Scientist: The target is a BexD/CtrA/VexA family polysaccharide export protein from Segatella, possibly just one domain of it.

Target sequence: MDMYKYSKDVPYFQNANQVVMRLSSHDYSIRIKPKDFLSITVQSIDPETSQPFNLNFSTNSTTGQQSPSESLQKYLVENDGTINFPVIGRLKVVGKTTDEVRDLISSQVNKYFTKRGRPVVTVKIQDFFVTVVGEVRSPKDIQITGDHIGLVEALAQAGDLTEYGRRDNILLIREGFDGAKVVHRFDLRDANVFNDPFYYLQQRDCIYVMPNDLKAKEGKIQEDVNYYTSMTRMPFSIANLIVSLYNK

Starting binder: SFPPTPSTINLALQIIPALLMGDDGYVRSLTEEFREKGGSDEDAERLLRELAEKKGVDPDEIVREFRRVIRQ

Predicted complex (target, then binder):
Amino acid sequence: MDMYKYSKDVPYFQNANQVVMRLSSHDYSIRIKPKDFLSITVQSIDPETSQPFNLNFSTNSTTGQQSPSESLQKYLVENDGTINFPVIGRLKVVGKTTDEVRDLISSQVNKYFTKRGRPVVTVKIQDFFVTVVGEVRSPKDIQITGDHIGLVEALAQAGDLTEYGRRDNILLIREGFDGAKVVHRFDLRDANVFNDPFYYLQQRDCIYVMPNDLKAKEGKIQEDVNYYTSMTRMPFSIANLIVSLYNK
Amino acid sequence: SFPPTPSTINLALQIIPALLMGDDGYVRSLTEEFREKGGSDEDAERLLRELAEKKGVDPDEIVREFRRVIRQ
Repeated sequence: MDMYKYSKDVPYFQNANQVVMRLSSHDYSIRIKPKDFLSITVQSIDPETSQPFNLNFSTNSTTGQQSPSESLQKYLVENDGTINFPVIGRLKVVGKTTDEVRDLISSQVNKYFTKRGRPVVTVKIQDFFVTVVGEVRSPKDIQITGDHIGLVEALAQAGDLTEYGRRDNILLIREGFDGAKVVHRFDLRDANVFNDPFYYLQQRDCIYVMPNDLKAKEGKIQEDVNYYTSMTRMPFSIANLIVSLYNK
Repeated sequence: SFPPTPSTINLALQIIPALLMGDDGYVRSLTEEFREKGGSDEDAERLLRELAEKKGVDPDEIVREFRRVIRQ
């Protein structure tokens, strides 16, 4: 055993000069999963012509005009990977990016319009977030505003680790289709974390920063987890999983 | 041959963690999108093997798991 080969803890990425590949975010865009909610609006120059393709409208109290609002156009992605879209019917959206869904919907909707009258279609994932809890300075839900979010970005937005947070034990807890689950460990002391297949996070991921052994032995894990569930959108199933890590 | 594009690379990069966690339904959905872009299952295997090596994941195991999921 060569003790002099271990990397020091601070800052992260102790071997960065030797192994770090430049991450390319242009190769990554989040893709739609079951249980996502999509905001889809169809807007034309004449709002009456696009009205059948929208679910709900807000009414301007002054003019009486109706317009689609993103918050009102909520489409659930079903377990079979489809949404039910007005007029067009069922559309397969799982595995596509929002841009790909926009293009799909546009291609179907444009058949009902002249070239001059073709609407603008907007597609977004509603409630597009990850949750960071545990030994971070500001446990919270983090809204994903771009095409991707990496582990380091998520931790930074949560105010980084406390002095009690284990740098070698950052857990990703992910629930997949039909309840598949992973507890994946990151080691921030290793610059290869940027190459980790889980580095780019997905919607509804939970990052849990484990406390060091001294703080874990204080026996307050359930109390801490109750606090996290009170202030974030962390699901009960993930909360139970975190508690279970300490009971066995 | 099937030249990788940013879109098919993105799909393969998301198939790998889905395979590792056993999210078989999502693997199938992402593979359907790969096929819609003109890729065969063999094209996906080659890309998955290359990307697994770059990500430090056992490429033989990834391809074996991919085959298991797709043949169901």

Colleague: None of these binders has been made or tested, so every structure and binding effect is a prediction.

Scientist: What does K54E do? The binder's K54, in helix 3, only grazes the target's N195.

Colleague: Predicted affinity falls sharply. The candidate has no reliable pose, so contacts cannot explain why reversing this charge costs so much. The starting binder remains the parent sequence.

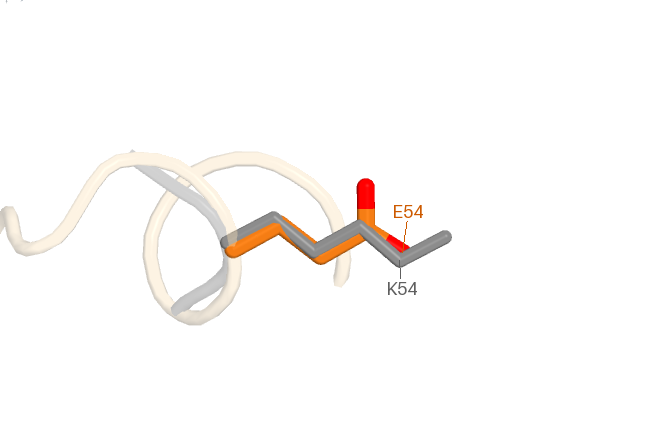
Binder substitution K54E overlaid on the parent pose, with the old side chain gray and the new one orange; target residues, blue in the close-ups, are too distant to appear here. Each close-up shows one of several predicted models, with close polar atoms joined by dashes; the text follows the consensus of the predictions, so the two can differ.

Scientist: And K54E together with E33V and K55L? The binder's K55 rests on target N195. Its E33, in helix 2, lies against target G95 and K96, forming a salt bridge with K96 but sitting near the like-charged E100.

Colleague: This candidate is predicted to bind far better and becomes the parent sequence. V33 keeps the packing on target G95 and K96, without the salt bridge or the repulsion. L55 nestles against target L23, N195 and P197, while E54 meets target R22 and hydrogen-bonds to H26. Added nonpolar packing and relief of charge repulsion may both help, but no substitution can take the credit alone. Evidently the effect of E54 depends on its company.

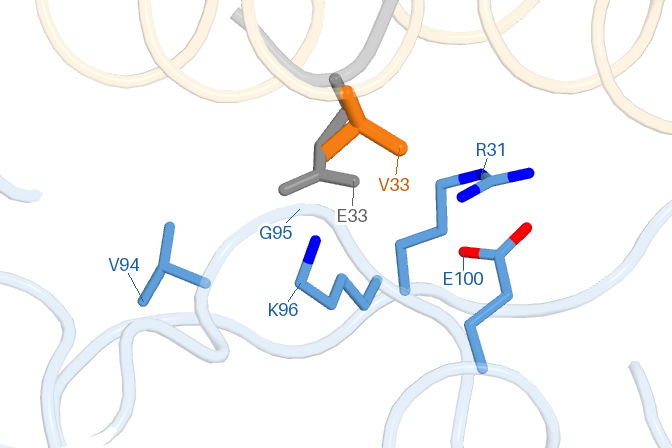
Binder substitution E33V with target R31, V94, G95, K96 and E100.

Scientist: What about Q14N, in helix 1? The binder's glutamine lies against target Y28 and R31 and hydrogen-bonds to the backbone of target S29.

Colleague: It underperforms badly in silico, and no dependable pose emerges. Asparagine keeps the amide but is one methylene shorter, so it may be unable to reach that backbone.

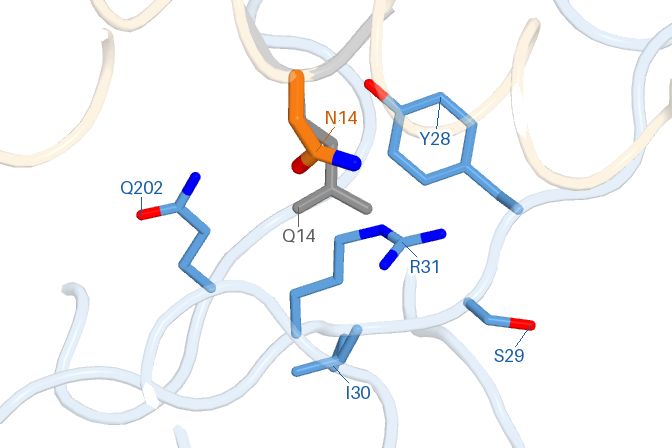
Binder substitution Q14N overlaid on the parent pose, with target Y28, S29, I30, R31 and Q202.

Scientist: How does S29A fare? The binder's S29, in helix 2, touches target V94.

Colleague: Predicted affinity rises, and this is the new parent sequence. A29 still touches V94, and binder M21 and D23 actually lose some packing, so the contacts offer little explanation. Alanine favors a helix more than serine does, and its methyl group may suit the nonpolar valine.

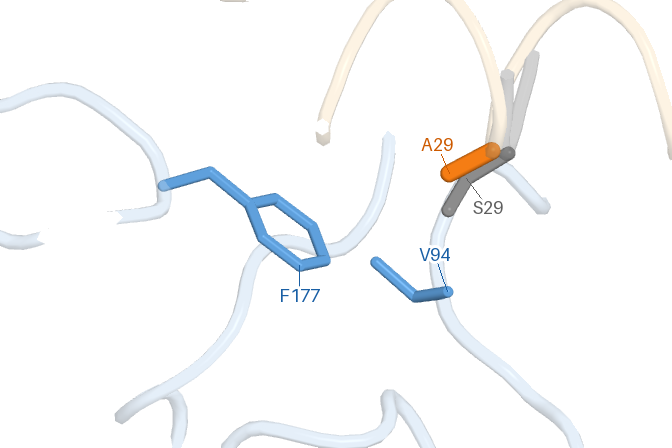
Binder substitution S29A with target V94 and F177.

Scientist: Take S7H, M21Y and L55N. The binder's S7 hydrogen-bonds through its backbone to target R31, M21 rests on target R174, V182 and F198, and L55 on target L23, N195 and P197.

Colleague: That candidate is predicted to bind worse. Y21 leaves target R174 but adds hydrogen bonds to the backbone of V183 and H184. H7 only brushes target R31 and E100, and N55 scarcely reaches N195 and P197. Losing the leucine's nonpolar packing could outweigh the new bonds, though the effects cannot be separated.

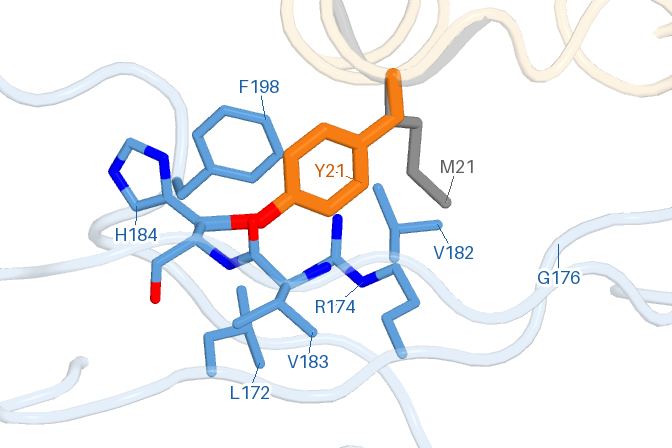
Binder substitution M21Y with target residues including R174, V182, V183, H184 and F198.

Scientist: Suppose the substitutions are L20V, A29P and L55I. The binder's L20 covers target P197 and F198, A29 meets target V94, and L55 has its L23, N195 and P197 patch.

Colleague: Predicted affinity drops steeply, with no trustworthy pose to inspect. Proline within helix 2 is a plausible culprit, since it lacks the backbone NH that a helix uses. But valine and isoleucine also branch closer to the backbone than leucine does, and either might fit poorly.

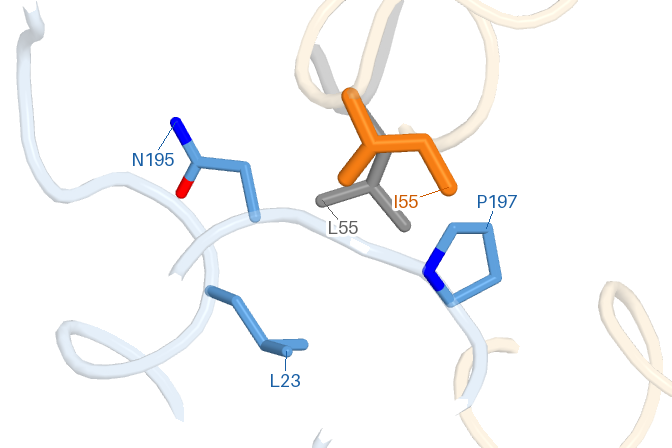
Binder substitution L55I overlaid on the parent pose, with target L23, N195 and P197.

Scientist: And A29R by itself, replacing the binder alanine next to target V94?

Colleague: It underperforms the parent sequence in silico. R29 reaches target F177 as well as V94. Helix 1 gains hydrogen bonds, but binder L13, Q14 and I16 lose packing on target L23, Y28 and P197, respectively. The long side chain may nudge the binder away from its nonpolar contacts.

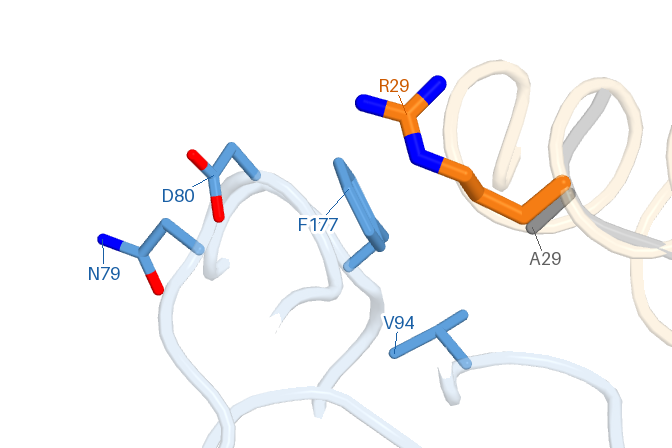
Binder substitution A29R with target N79, D80, V94 and F177.

Scientist: What happens with L30V? The binder's L30, in helix 2, lies against target G95.

Colleague: The candidate is predicted to bind much worse. V30 hardly reaches G95. Despite some new packing elsewhere, binder P17 comes off target P197, and binder S7 and Y26 lose hydrogen bonds with target R31 and I32. Glycine has no side chain to meet a partner halfway, so leucine's length may matter. Valine could also disturb the binder's own helix packing.

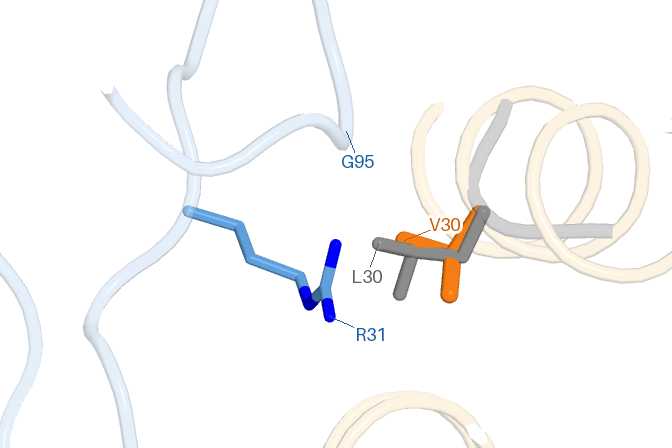
Binder substitution L30V with target R31 and G95.

Scientist: Consider P6N, L20Y and M21Y. The binder's P6 skims target D27, L20 sits on target P197 and F198, and M21 on target R174, V182 and F198.

Colleague: Predicted affinity falls. N6 hydrogen-bonds to target D27 and Y21 to target H184, but Y20 loses P197 and Y21 loses R174. The rigid rings may fit this surface less well than leucine and methionine, although none of these changes is isolated.

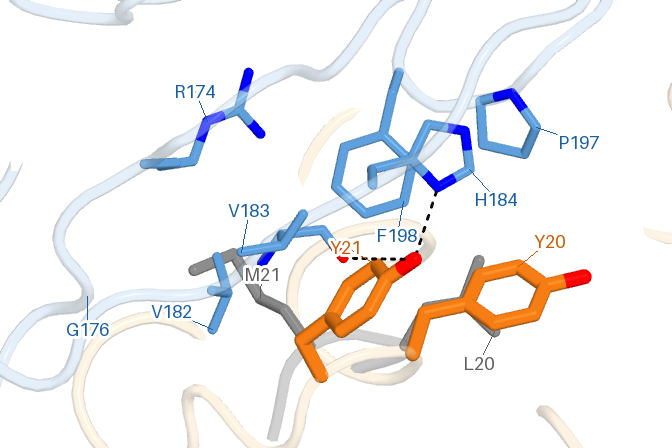
Binder substitutions M21Y and L20Y with target residues including R174, V182, H184, P197 and F198.

Scientist: How about M21I, T31I and L55F? The binder's T31 has no lasting target contact, while M21 and L55 occupy the same patches as before.

Colleague: Together they underperform in silico. I21 keeps the methionine's partners, and I31 stays off the target. F55 picks up target R22 but gives up P197, and binder Y26 loses its hydrogen bond to the backbone of target I32. Shape may matter at position 55 as well as hydrophobicity, though the other substitutions could contribute.

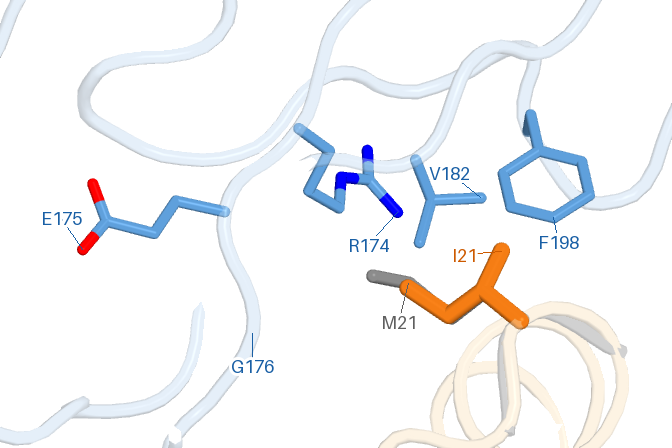
Binder substitution M21I with target R174, E175, G176, V182 and F198.

Scientist: What of P17E, E54T and L55T? The binder's P17 lies on target P197 and F198, E54 engages target R22 and H26, and L55 adjoins target L23, N195 and P197.

Colleague: Predicted affinity falls a long way. E17 keeps its packing and adds a salt bridge to target R174 and hydrogen bonds to target Y28 and Q202. However, T54 has no persistent contact, T55 is almost out of reach, and binder L13 and I16 lose packing. Helix 3 probably loses more than the glutamate can repay.

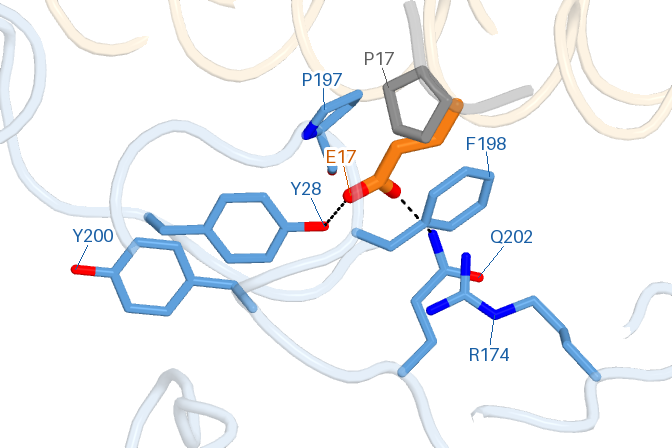
Binder substitution P17E with target Y28, R174, P197, F198, Y200 and Q202.

Scientist: And N10H? The binder's N10, in helix 1, hydrogen-bonds to target R31.

Colleague: It is predicted to bind worse. H10 turns to target D27, resting against it and bonding to its backbone. The link to R31 is gone, which suggests that the arginine is the more useful partner.

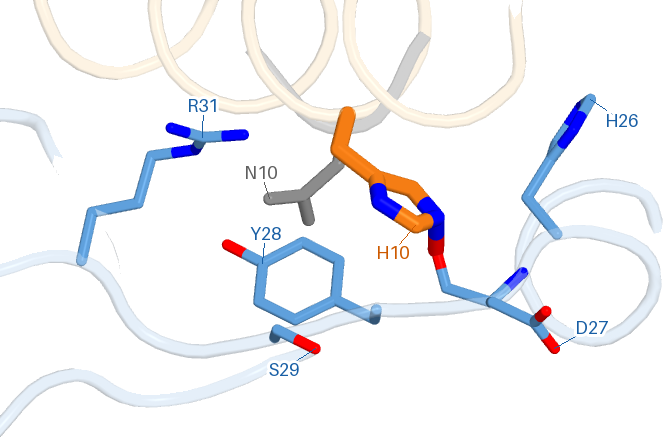
Binder substitution N10H with target H26, D27, Y28, S29 and R31.

Scientist: What if N10E replaces that same asparagine beside target R31?

Colleague: Predicted affinity is essentially unchanged, so the parent sequence stays. E10 forms a salt bridge with R31, lies along target D27, Y28 and S29, and bonds to the S29 backbone. Binder S7 loses its backbone bond to R31. That loss, plus the cost of stripping water from a charge, may cancel the gains.

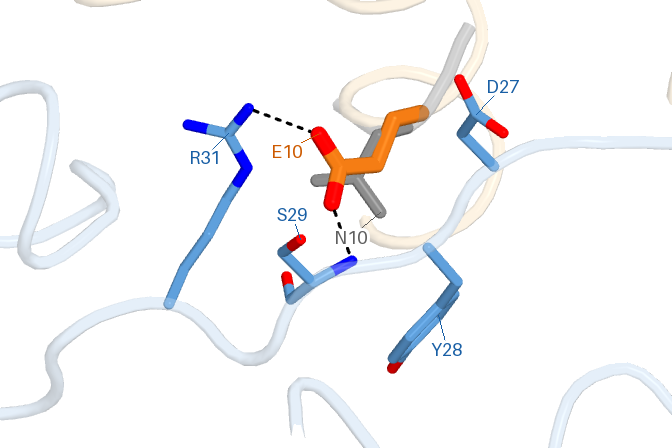
Binder substitution N10E with target D27, Y28, S29 and R31.

Scientist: How do S7D, D23Y and E54H turn out? The binder's S7 bonds to target R31, and E54 contacts target R22 and H26. Its loop residue D23 rests on target G176 and F177 and hydrogen-bonds to the F177 backbone.

Colleague: The candidate underperforms by a wide margin in silico. All three positions lose their hydrogen bonds, although Y23 and H54 retain their packing. D7 also places a negative charge near target E100. The lost bonds and the repulsion probably share the blame.

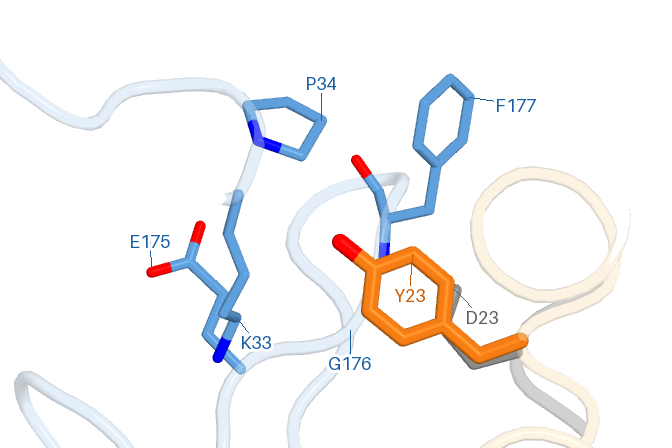
Binder substitution D23Y with target K33, P34, E175, G176 and F177.

Scientist: And N10D, L13I and A44L? The binder's N10 bonds to target R31, L13 lies on target L23 and H26, and A44 makes no regular target contact.

Colleague: Predicted affinity holds about level, and the substitutions are not kept. D10 forms a salt bridge with target R31 and bonds to the target's S29 backbone. I13 adds target Y28, L44 stays off the interface, and binder Y26 loses its bond to target I32. As with N10E, gains and losses may balance.

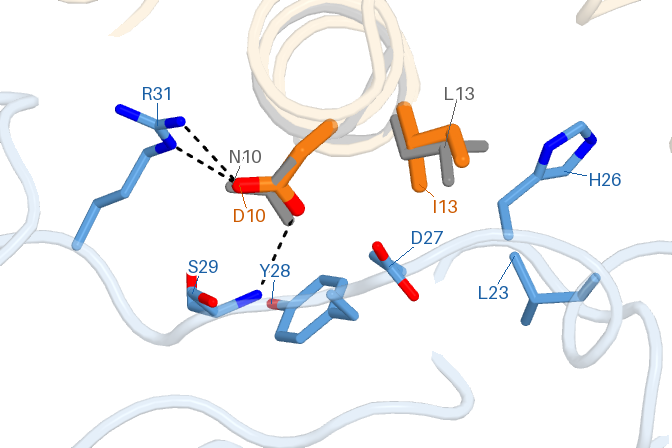
Binder substitutions N10D and L13I with target L23, H26, D27, Y28, S29 and R31.

Scientist: Which design is best overall?

Colleague: The one carrying S29A, E33V, K54E and K55L. It has a confidently modelled interface and is predicted to bind far better than the starting binder.

Final binder: SFPPTPSTINLALQIIPALLMGDDGYVRALTEVFREKGGSDEDAERLLRELAEELGVDPDEIVREFRRVIRQ

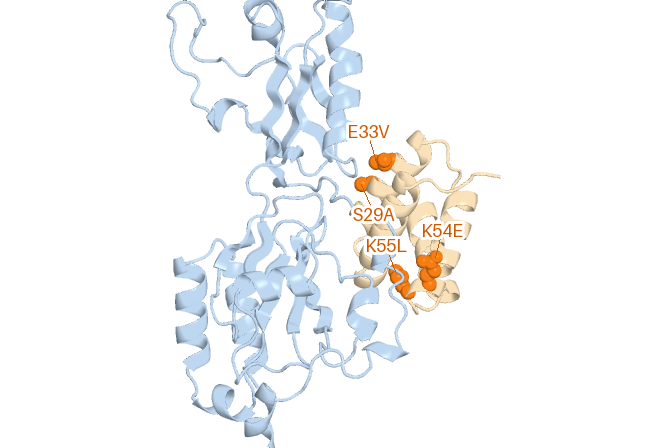
The final complex, with the target pale blue, the binder pale orange and the side chains that differ from the start as orange spheres.

Scientist: So what does this target want from a binder?

Colleague: The predictions favor close nonpolar packing, supported by well-placed hydrogen bonds. Binder I16, P17, L20, M21, L55 and V57 cover the region around target P197 and F198. Leucine is favored at 55, with glutamate beside it at 54, though that evidence comes from combined substitutions and K54E alone does poorly.

Along target Y28 to R31, the predictions favor glutamine's reach at binder position 14 and a partner for R31 at position 10, whether asparagine or an acid. Near target V94 to K96, they favor a small alanine at binder 29, a full-length leucine at 30 and perhaps an uncharged valine at 33. Binder D23 and Y26 hydrogen-bond to the target's backbone, and binder E36 and K37 pair with target K96 and E100.

The things to avoid are shortening binder positions 14 or 30, arginine at 29 and histidine at 10. Less certainly, so are proline within helix 2, acids near target E100, and giving up nonpolar packing in exchange for extra polar contacts.